# Antibody Fv variants against an HMA domain-containing protein

The target was an HMA domain-containing protein from Gammaproteobacteria.

Target sequence: MAKVHLQLSGLTCGGCVNKVTQALMEVEGVESVEVSQTAADIEGSASLEDLIDAVEDAGYEAEKA

Starting Fv, numbered sequentially along each chain: VH: EVQLQQSGTVLARPGASVKMSCEASGYTDLRIVMHWVKQRPGQGLEWIGAISLHRGRTSYIQKFKGKAKLTAVTSTTSVYMELSSLTNEDSAVYYCTLSPAGEPMVYWGQGTLVTVSA VL: EIVLTQSPVTLSVTPGDSVSLSCRASRDVRNFVHWFQQTSHESPRLLIKYASESASGIPSRFSGSGSGTDFTLSINSVETEDFGMYFCQQAFYKPYTFGGGTKLEIK

Backbone model:
Amino acid sequence: MAKVHLQLSGLTCGGCVNKVTQALMEVEGVESVEVSQTAADIEGSASLEDLIDAVEDAGYEAEKA
Amino acid sequence: EVQLQQSGTVLARPGASVKMSCEASGYTDLRIVMHWVKQRPGQGLEWIGAISLHRGRTSYIQKFKGKAKLTAVTSTTSVYMELSSLTNEDSAVYYCTLSPAGEPMVYWGQGTLVTVSA
Amino acid sequence: EIVLTQSPVTLSVTPGDSVSLSCRASRDVRNFVHWFQQTSHESPRLLIKYASESASGIPSRFSGSGSGTDFTLSINSVETEDFGMYFCQQAFYKPYTFGGGTKLEIK
Repeated sequence: MAKVHLQLSGLTCGGCVNKVTQALMEVEGVESVEVSQTAADIEGSASLEDLIDAVEDAGYEAEKA
Repeated sequence: EVQLQQSGTVLARPGASVKMSCEASGYTDLRIVMHWVKQRPGQGLEWIGAISLHRGRTSYIQKFKGKAKLTAVTSTTSVYMELSSLTNEDSAVYYCTLSPAGEPMVYWGQGTLVTVSA
Repeated sequence: EIVLTQSPVTLSVTPGDSVSLSCRASRDVRNFVHWFQQTSHESPRLLIKYASESASGIPSRFSGSGSGTDFTLSINSVETEDFGMYFCQQAFYKPYTFGGGTKLEIK
């Protein structure tokens, strides 16, 4: 099972963790996520590019840590 | 004001295919996911799958893989669902519903009734 | 697949009554439960998102609570337009799943 760790930025609101979590769970191949205001841990078969795209589509920033 | 307009009622025979549409207006951000939800008469709601307009990515519940095909046209903010090999079990109302990225199913279309009968 | 069990199946009340509708998930879905209302042949309408957040334009008489596996939708002082079906949805695991619904009907 592949794991991806992302550094997150732009999560300044109380509900931002929920939005990032939902955006990442929408990605095909994602099995589980753990999200904080500064980081995300994702398990599954989704590519790094797709995961970063999902966070950015939700209005936040992500990069591989 | 955001509105999702779905195509009209379909009467079909078993074995046929149907293609239904959903057009969003009043929403300009293409970072959205359009979901499709099935509701058979007197029954609950069943998630079929979704398409990301911006990225073109699709996902489906296992039983609809190969059965449903989702496509999108970003210039009109429209999505289409084609159901193939129709059976009586496909008789239902089909809703499209729009999720802004990172949000739940906020906006819903009026539904498309599909009736499959011999 | 996550099963959501809603109870009661039917709830008969008089306008002005306050009620609570239950949704129980078969596993921990954190706060990723949303509630929808479907009245009289209409499309579902989002009421509560992420267990407790009111959706835009929803009357304050609707509120939600819970986390993990047990979730509640509360309606304070039911109005005549509130009669219909209520569905919970979990959105933490794919496939997304809905509960079987609670019918709120006039007594």

Every structure and binding outcome here was computationally predicted, not measured.

## Heavy-chain S52H and A101V, light-chain K94R

Heavy-chain S52 (CDR-H2) had no steady contact, and A101 (CDR-H3) packed on target D57 and A58. Light-chain K94 (CDR-L3) lay against target E26 and hydrogen-bonded to its backbone. The three swaps left the predicted hold tighter than the starting design's, and this variant became the running best.

H52 grazed target E26, V101 kept the alanine's partners, and R94 lay on E26 while bonding to the V27 backbone. Heavy-chain E103 and light-chain Y50 gained hydrogen bonds to target Q22, while light-chain A91 lost one. No single swap could be credited.

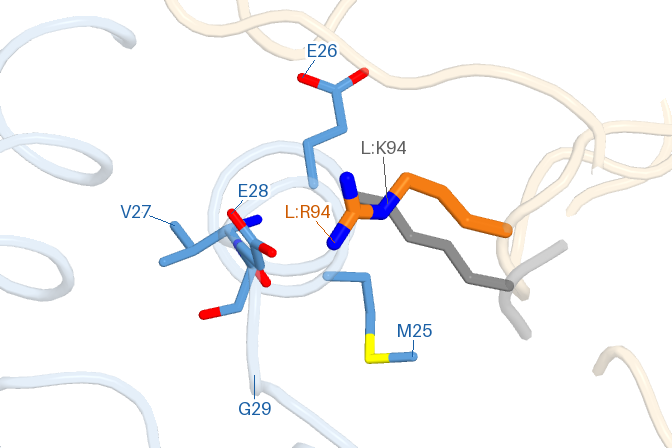
Light-chain K94R beside target M25 to G29, with the old side chain gray, the new one orange and target residues blue. Here and below, any dashes link polar atoms that lie close in one sampled model; the text follows the consensus of the predictions, so the two can differ.

## Heavy-chain V33F

V33 (CDR-H1) only brushed target E26. With V33F in place, the binder was predicted to outperform the running best, and the swap was kept.

The ring packed on E26, probably filling space that valine could not. Heavy-chain V101 also reached target A23 and the heavy-chain G102 backbone bonded to E26, although light-chain Y50 lost its bond to Q22.

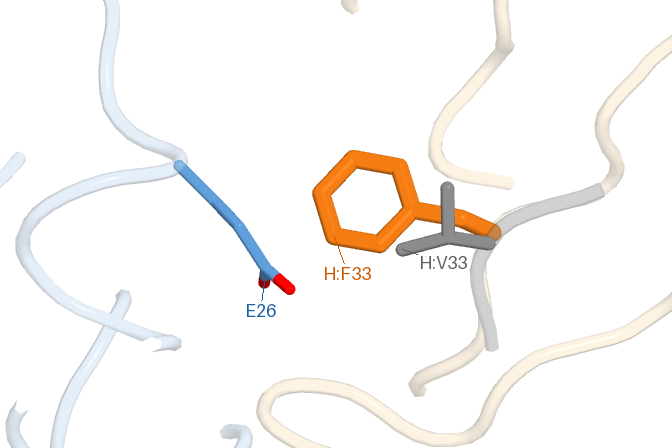
Heavy-chain V33F beside target E26.

## Heavy-chain G102R, light-chain F92Y

G102 (CDR-H3) bonded to target E26 through its backbone, and F92 (CDR-L3) packed on target M25. If these swaps were made, the model indicated, binding would be severely compromised. Both were dropped.

No reliable pose emerged. Arginine may have crowded the target helix carrying E26, but the swaps were not separated.

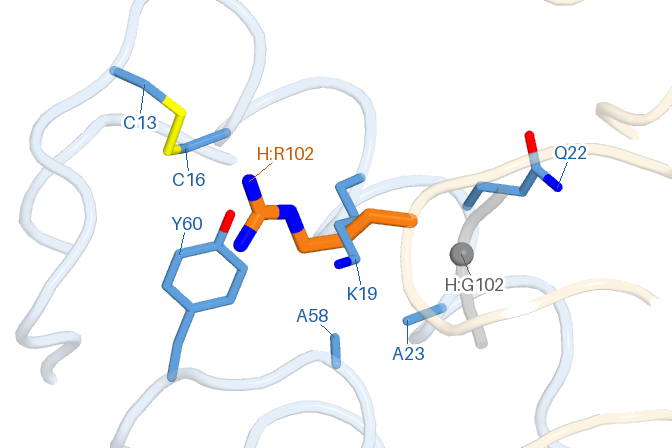
Heavy-chain G102R laid onto the earlier pose, near target K19, Q22, A23 and A58.

## Heavy-chain H54R, light-chain P95L

H54 (CDR-H2) grazed target D57, and P95 (CDR-L3) had no steady contact. The pair appeared beneficial to predicted binding and was carried forward.

R54 formed a salt bridge with D57, L95 stayed off the target, and light-chain R94 added packing on target E28. A long cation plausibly suited the acidic helix around D57, though leucine could have helped indirectly.

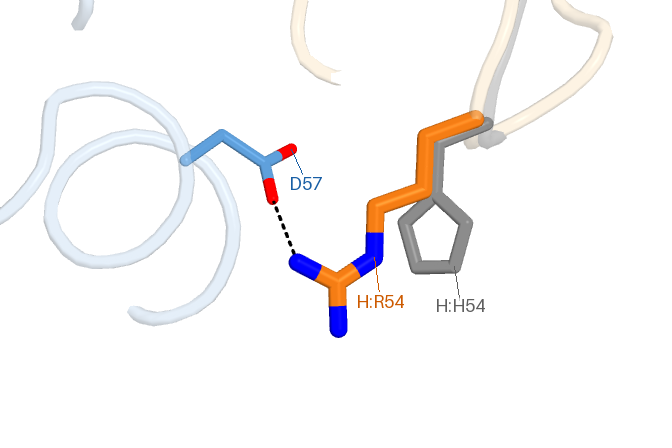
Heavy-chain H54R beside target D57.

## Light-chain Y50L and Y96F

Y50 (CDR-L2) packed on target N18, and Y96 (CDR-L3) hydrogen-bonded to target E26. Set against the running best, this variant's computed binding was about the same, and it was not kept.

L50 still packed on N18, while F96, lacking the hydroxyl, only brushed target Q22. Bonds from heavy-chain G102 to E26 and light-chain N31 to N18 also went, suggesting that these hydrogen bonds were dispensable.

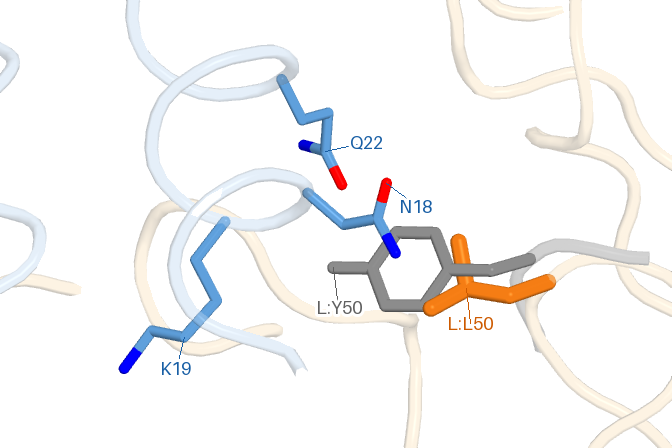
Light-chain Y50L beside target N18, K19 and Q22.

## Heavy-chain G102F

G102 met target E26 through its backbone alone. G102F left the predicted hold far looser than the running best's and was discarded.

Again no dependable pose was found, this time from a lone swap. The position probably lacked room for a large side chain, or needed a backbone shape that glycine adopts most easily.

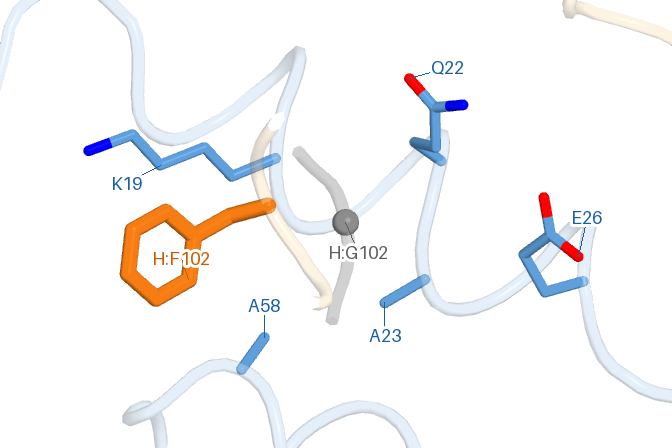
Heavy-chain G102F near target K19, Q22, A23, E26 and A58.

## Heavy-chain R54H and V101A

R54 formed a salt bridge with target D57, and V101 packed on target A23, D57 and A58. With both starting residues back in place, the binder was predicted to underperform the running best, which stood.

H54 merely grazed D57, and A101 no longer reached A23. Losing the charge pair, the nonpolar bridge between the target's helices, or both could explain the decline.

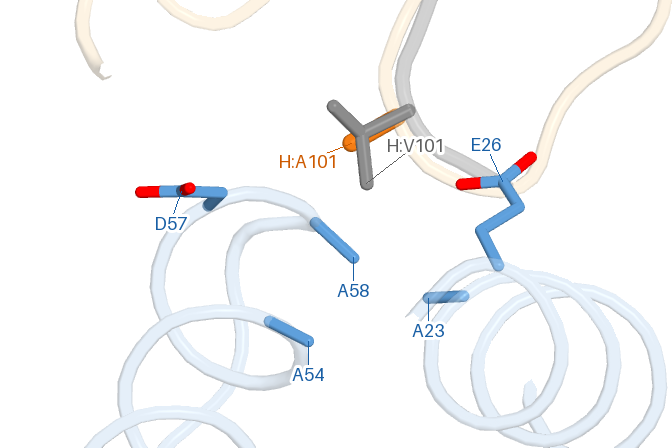
Heavy-chain V101A near target A23, E26, A54, D57 and A58.

## Heavy-chain E103D

E103 (CDR-H3) packed and formed a salt bridge with target K19, and its backbone bonded to target Q22. If E103D were made, predicted binding would be essentially untouched, so glutamate stayed.

Aspartate preserved all these contacts, the flexible lysine presumably accommodating the shorter acid.

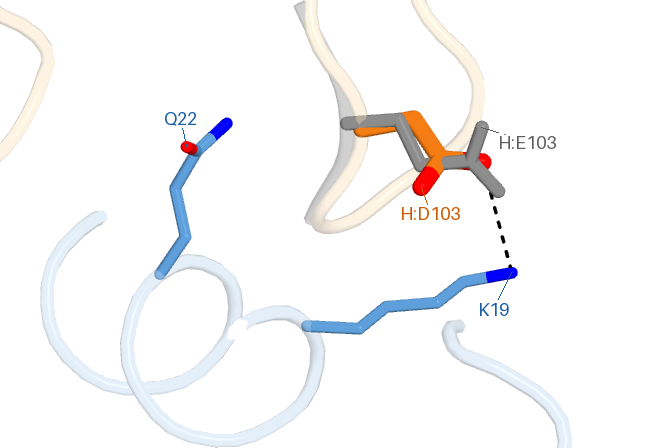
Heavy-chain E103D beside target K19 and Q22.

## Heavy-chain V101P, light-chain Y50V

V101 spanned target A23, D57 and A58, while Y50 rested on target N18. The swaps appeared detrimental to modelled binding and were dropped.

P101 lost A23, and V50 scarcely reached N18. Heavy-chain R54 also lost its salt bridge to D57, and hydrogen bonds from heavy-chain R31 to target E56 and light-chain N31 to N18 disappeared. Proline may have reshaped CDR-H3, but its effect was not isolated.

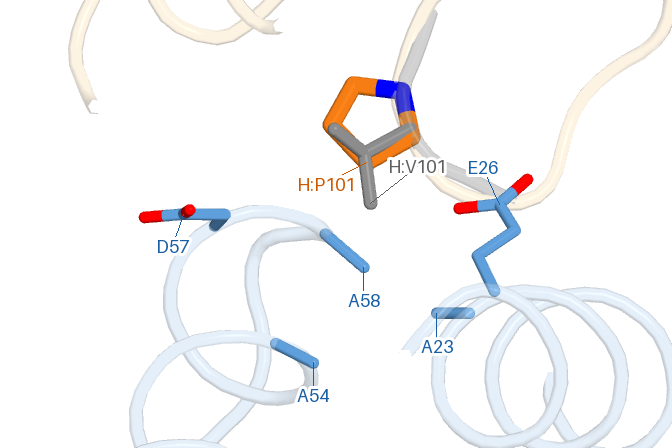
Heavy-chain V101P near target A23, E26, A54, D57 and A58.

## Light-chain R30S and Y93D

R30 (CDR-L1) gripped a target strand, bonding to the V33 backbone and forming a salt bridge with E34. Y93 (CDR-L3) packed on target M25. Against the running best, this variant's computed binding was inferior, and it was set aside.

Neither new residue made steady contact, and light-chain F32 came off target N18. Both side chains were probably too short, and aspartate was a poor partner for methionine.

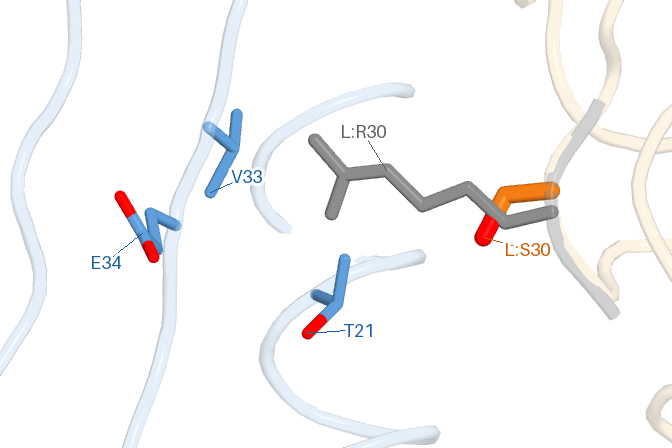
Light-chain R30S near target T21, V33 and E34.

## Heavy-chain E103Y

E103 held target K19 by packing and charge, and Q22 through its backbone. E103Y left the predicted hold about as it was and was not adopted.

Tyrosine lost the salt bridge but kept the packing and backbone bond. Negative charge therefore seemed optional here.

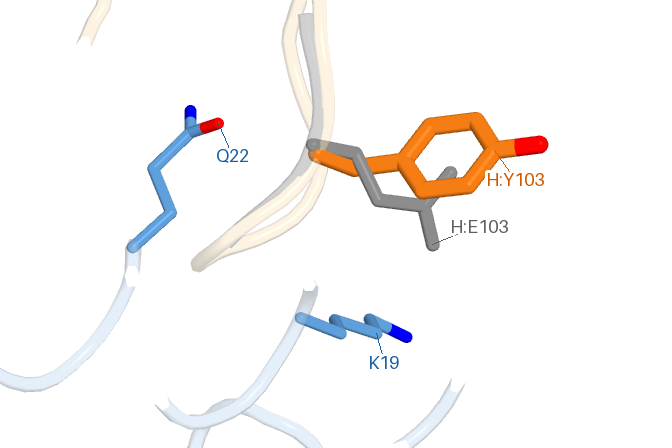
Heavy-chain E103Y beside target K19 and Q22.

## Heavy-chain G102S, light-chain Y96H

The G102 backbone and Y96 both hydrogen-bonded to target E26. With these swaps in place, the binder fell short of the running best in the prediction, and neither was kept.

H96 retained its bond, but S102 instead packed on target K19 and bonded to its backbone. Light-chain Y50 gained a bond to Q22, while heavy-chain V101 lost A23, E103 its packing on K19, and R31 its bond to E56. Even a small side chain may have displaced CDR-H3, although histidine could have contributed.

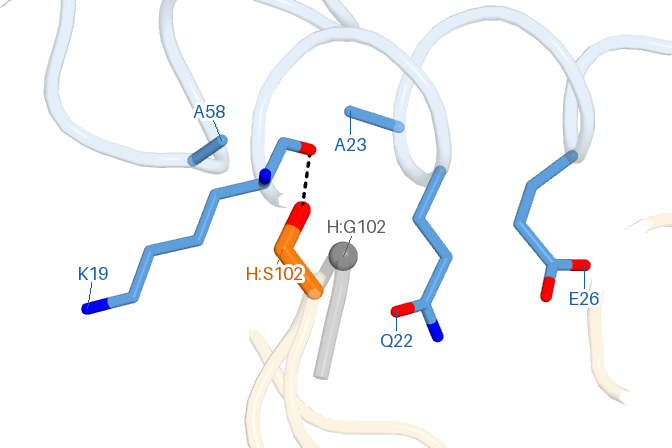
Heavy-chain G102S near target K19, Q22, A23, E26 and A58.

## Heavy-chain R31K, light-chain Y96T

R31 (CDR-H1) packed on target D57 and bonded to the E56 backbone, while Y96 bonded to target E26. If both swaps were made, binding would be expected to change little. The running best stood.

K31 kept only the packing, T96 made no steady contact, and light-chain N31 lost its bond to target N18. Lysine's similar length and charge apparently sufficed.

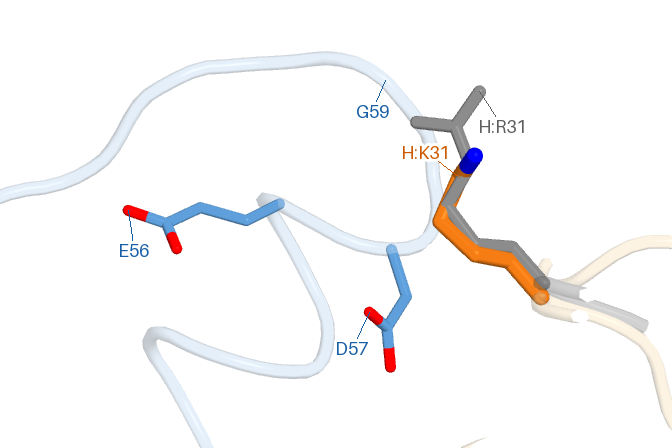
Heavy-chain R31K beside target E56, D57 and G59.

## Light-chain R94K

R94 lay along target E26, V27 and E28, where a helix gives way to a loop. R94K appeared inconsequential for predicted binding, and arginine stayed.

Lysine traded that packing for a salt bridge with E28, and light-chain Y93 came off target M25. Either cation seemed to suit this acidic patch.

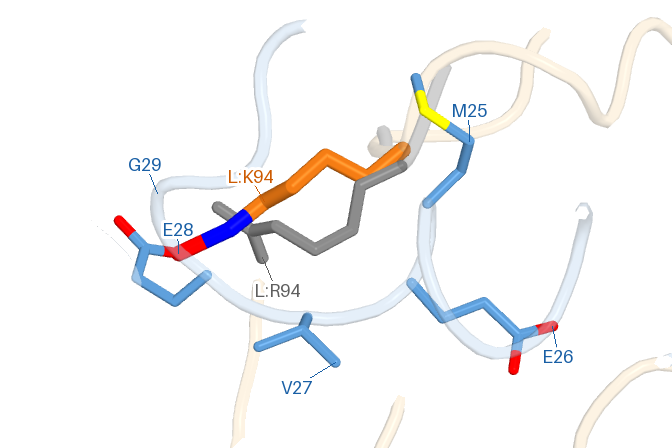
Light-chain R94K beside target M25 to G29.

## Light-chain R30D

R30 engaged the target's V33 backbone and E34 side chain. Compared with the running best, the variant's computed binding was far inferior, and it was discarded.

D30 bonded to target N18 instead, and light-chain F92 and Y93 both left target M25. Reversing the charge likely replaced attraction to E34 with repulsion, unsettling the neighboring aromatic contacts.

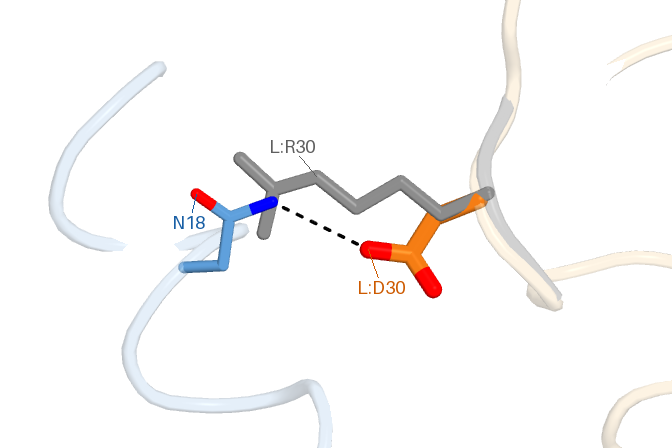
Light-chain R30D near target N18, with the old binder laid onto the new pose.

## Light-chain Y50N

Y50 packed on target N18. Y50N left the modelled hold roughly unchanged and was not carried forward.

Asparagine barely reached N18, and light-chain N31 lost its bond there, suggesting that these contacts contributed little.

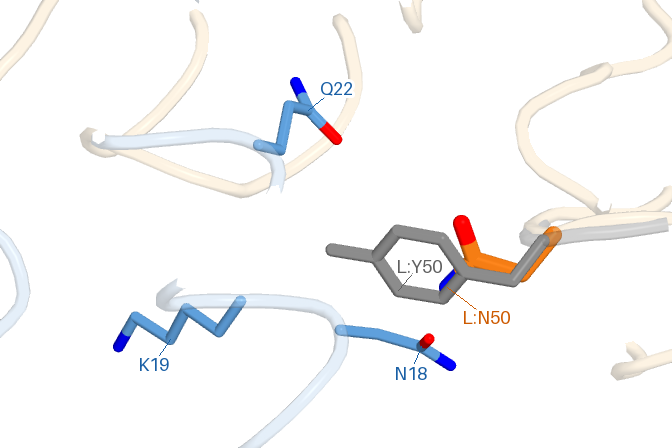
Light-chain Y50N near target N18, K19 and Q22.

## Heavy-chain F33P and V101N, light-chain Y96I

F33 packed on target E26, Y96 bonded to it, and V101 contacted target A23, D57 and A58. With all three swaps in place, the binder was predicted to perform far below the running best, which was retained.

No trustworthy pose remained. Removing the ring and placing a polar amide near the target's alanines were plausible causes, but could not be told apart.

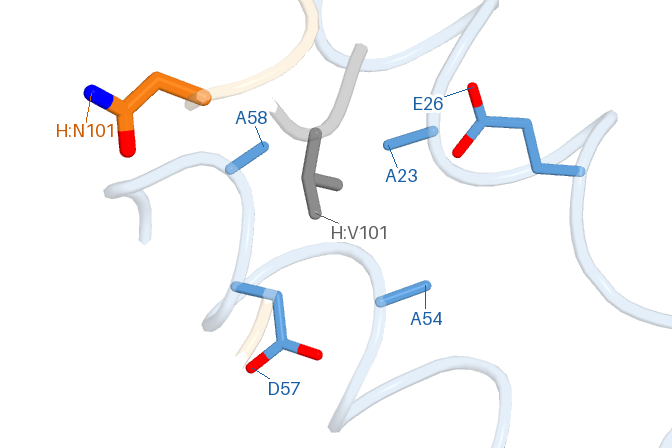
Heavy-chain V101N near target A23, E26, A54, D57 and A58.

## Heavy-chain R31P, light-chain Y50D and Y96E

R31 contacted target E56 and D57, Y50 packed on target N18, and Y96 bonded to target E26. If these swaps were made, predicted binding would be badly compromised. None was kept.

The binder took a different pose, with P31 on target E61 and neither new acid in steady contact. Losing a cation and adding acids, one beside E26, probably clashed with this acidic surface.

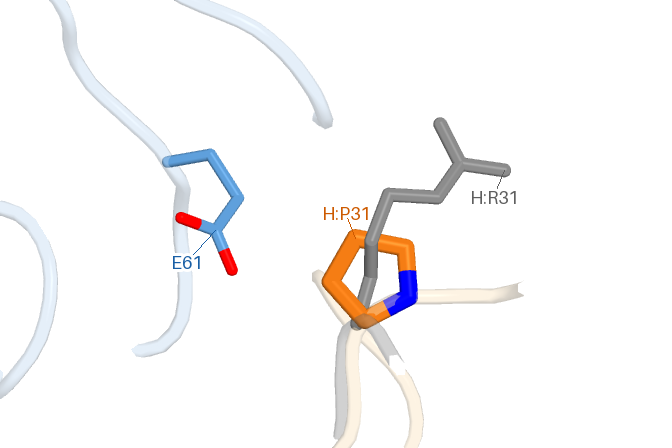
Heavy-chain R31P near target E61, with the old binder laid onto the new pose.

## The overall best design

The best design carried heavy-chain V33F, S52H, H54R and A101V with light-chain K94R and P95L. Its interface was confidently modelled, and its predicted binding was far better than the start's.

Final sequence: VH: EVQLQQSGTVLARPGASVKMSCEASGYTDLRIFMHWVKQRPGQGLEWIGAIHLRRGRTSYIQKFKGKAKLTAVTSTTSVYMELSSLTNEDSAVYYCTLSPVGEPMVYWGQGTLVTVSA VL: EIVLTQSPVTLSVTPGDSVSLSCRASRDVRNFVHWFQQTSHESPRLLIKYASESASGIPSRFSGSGSGTDFTLSINSVETEDFGMYFCQQAFYRLYTFGGGTKLEIK

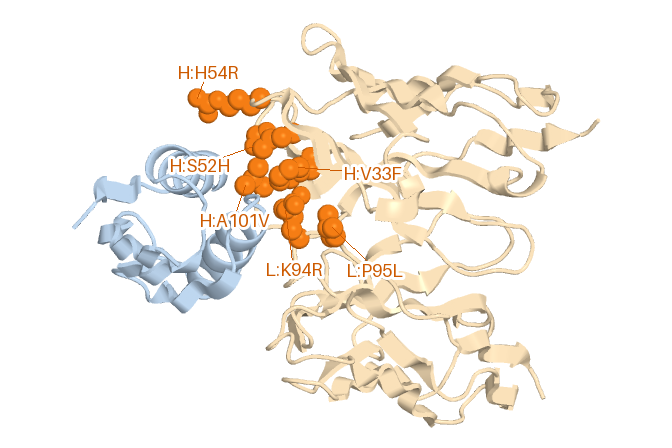
The final complex, with the target pale blue, the binder pale orange and side chains that differ from the start as orange spheres.

## What the target wanted

The predictions favored cations facing the target's acids: heavy-chain R54, R55 and R57 along the helix bearing D50, D53 and D57, and light-chain R30 at E34. Heavy-chain R55 and R57 were never varied, so their importance was inferred from contacts alone. Arginine or lysine served at heavy-chain 31 and light-chain 94.

They also favored close packing, with phenylalanine at heavy-chain 33 against target E26, valine at 101 between A23 and A58, and glycine at 102. Light-chain F32, F92 and Y93 supplied aromatic cover from target N18 to M25. Heavy-chain 103 and light-chain 50 and 96 accepted several substitutes.

The predictions most clearly disfavored bulk at heavy-chain 102 and an acid at light-chain 30. Combinations that put proline into contacting heavy-chain positions or added acids to CDR-L3 also fared poorly.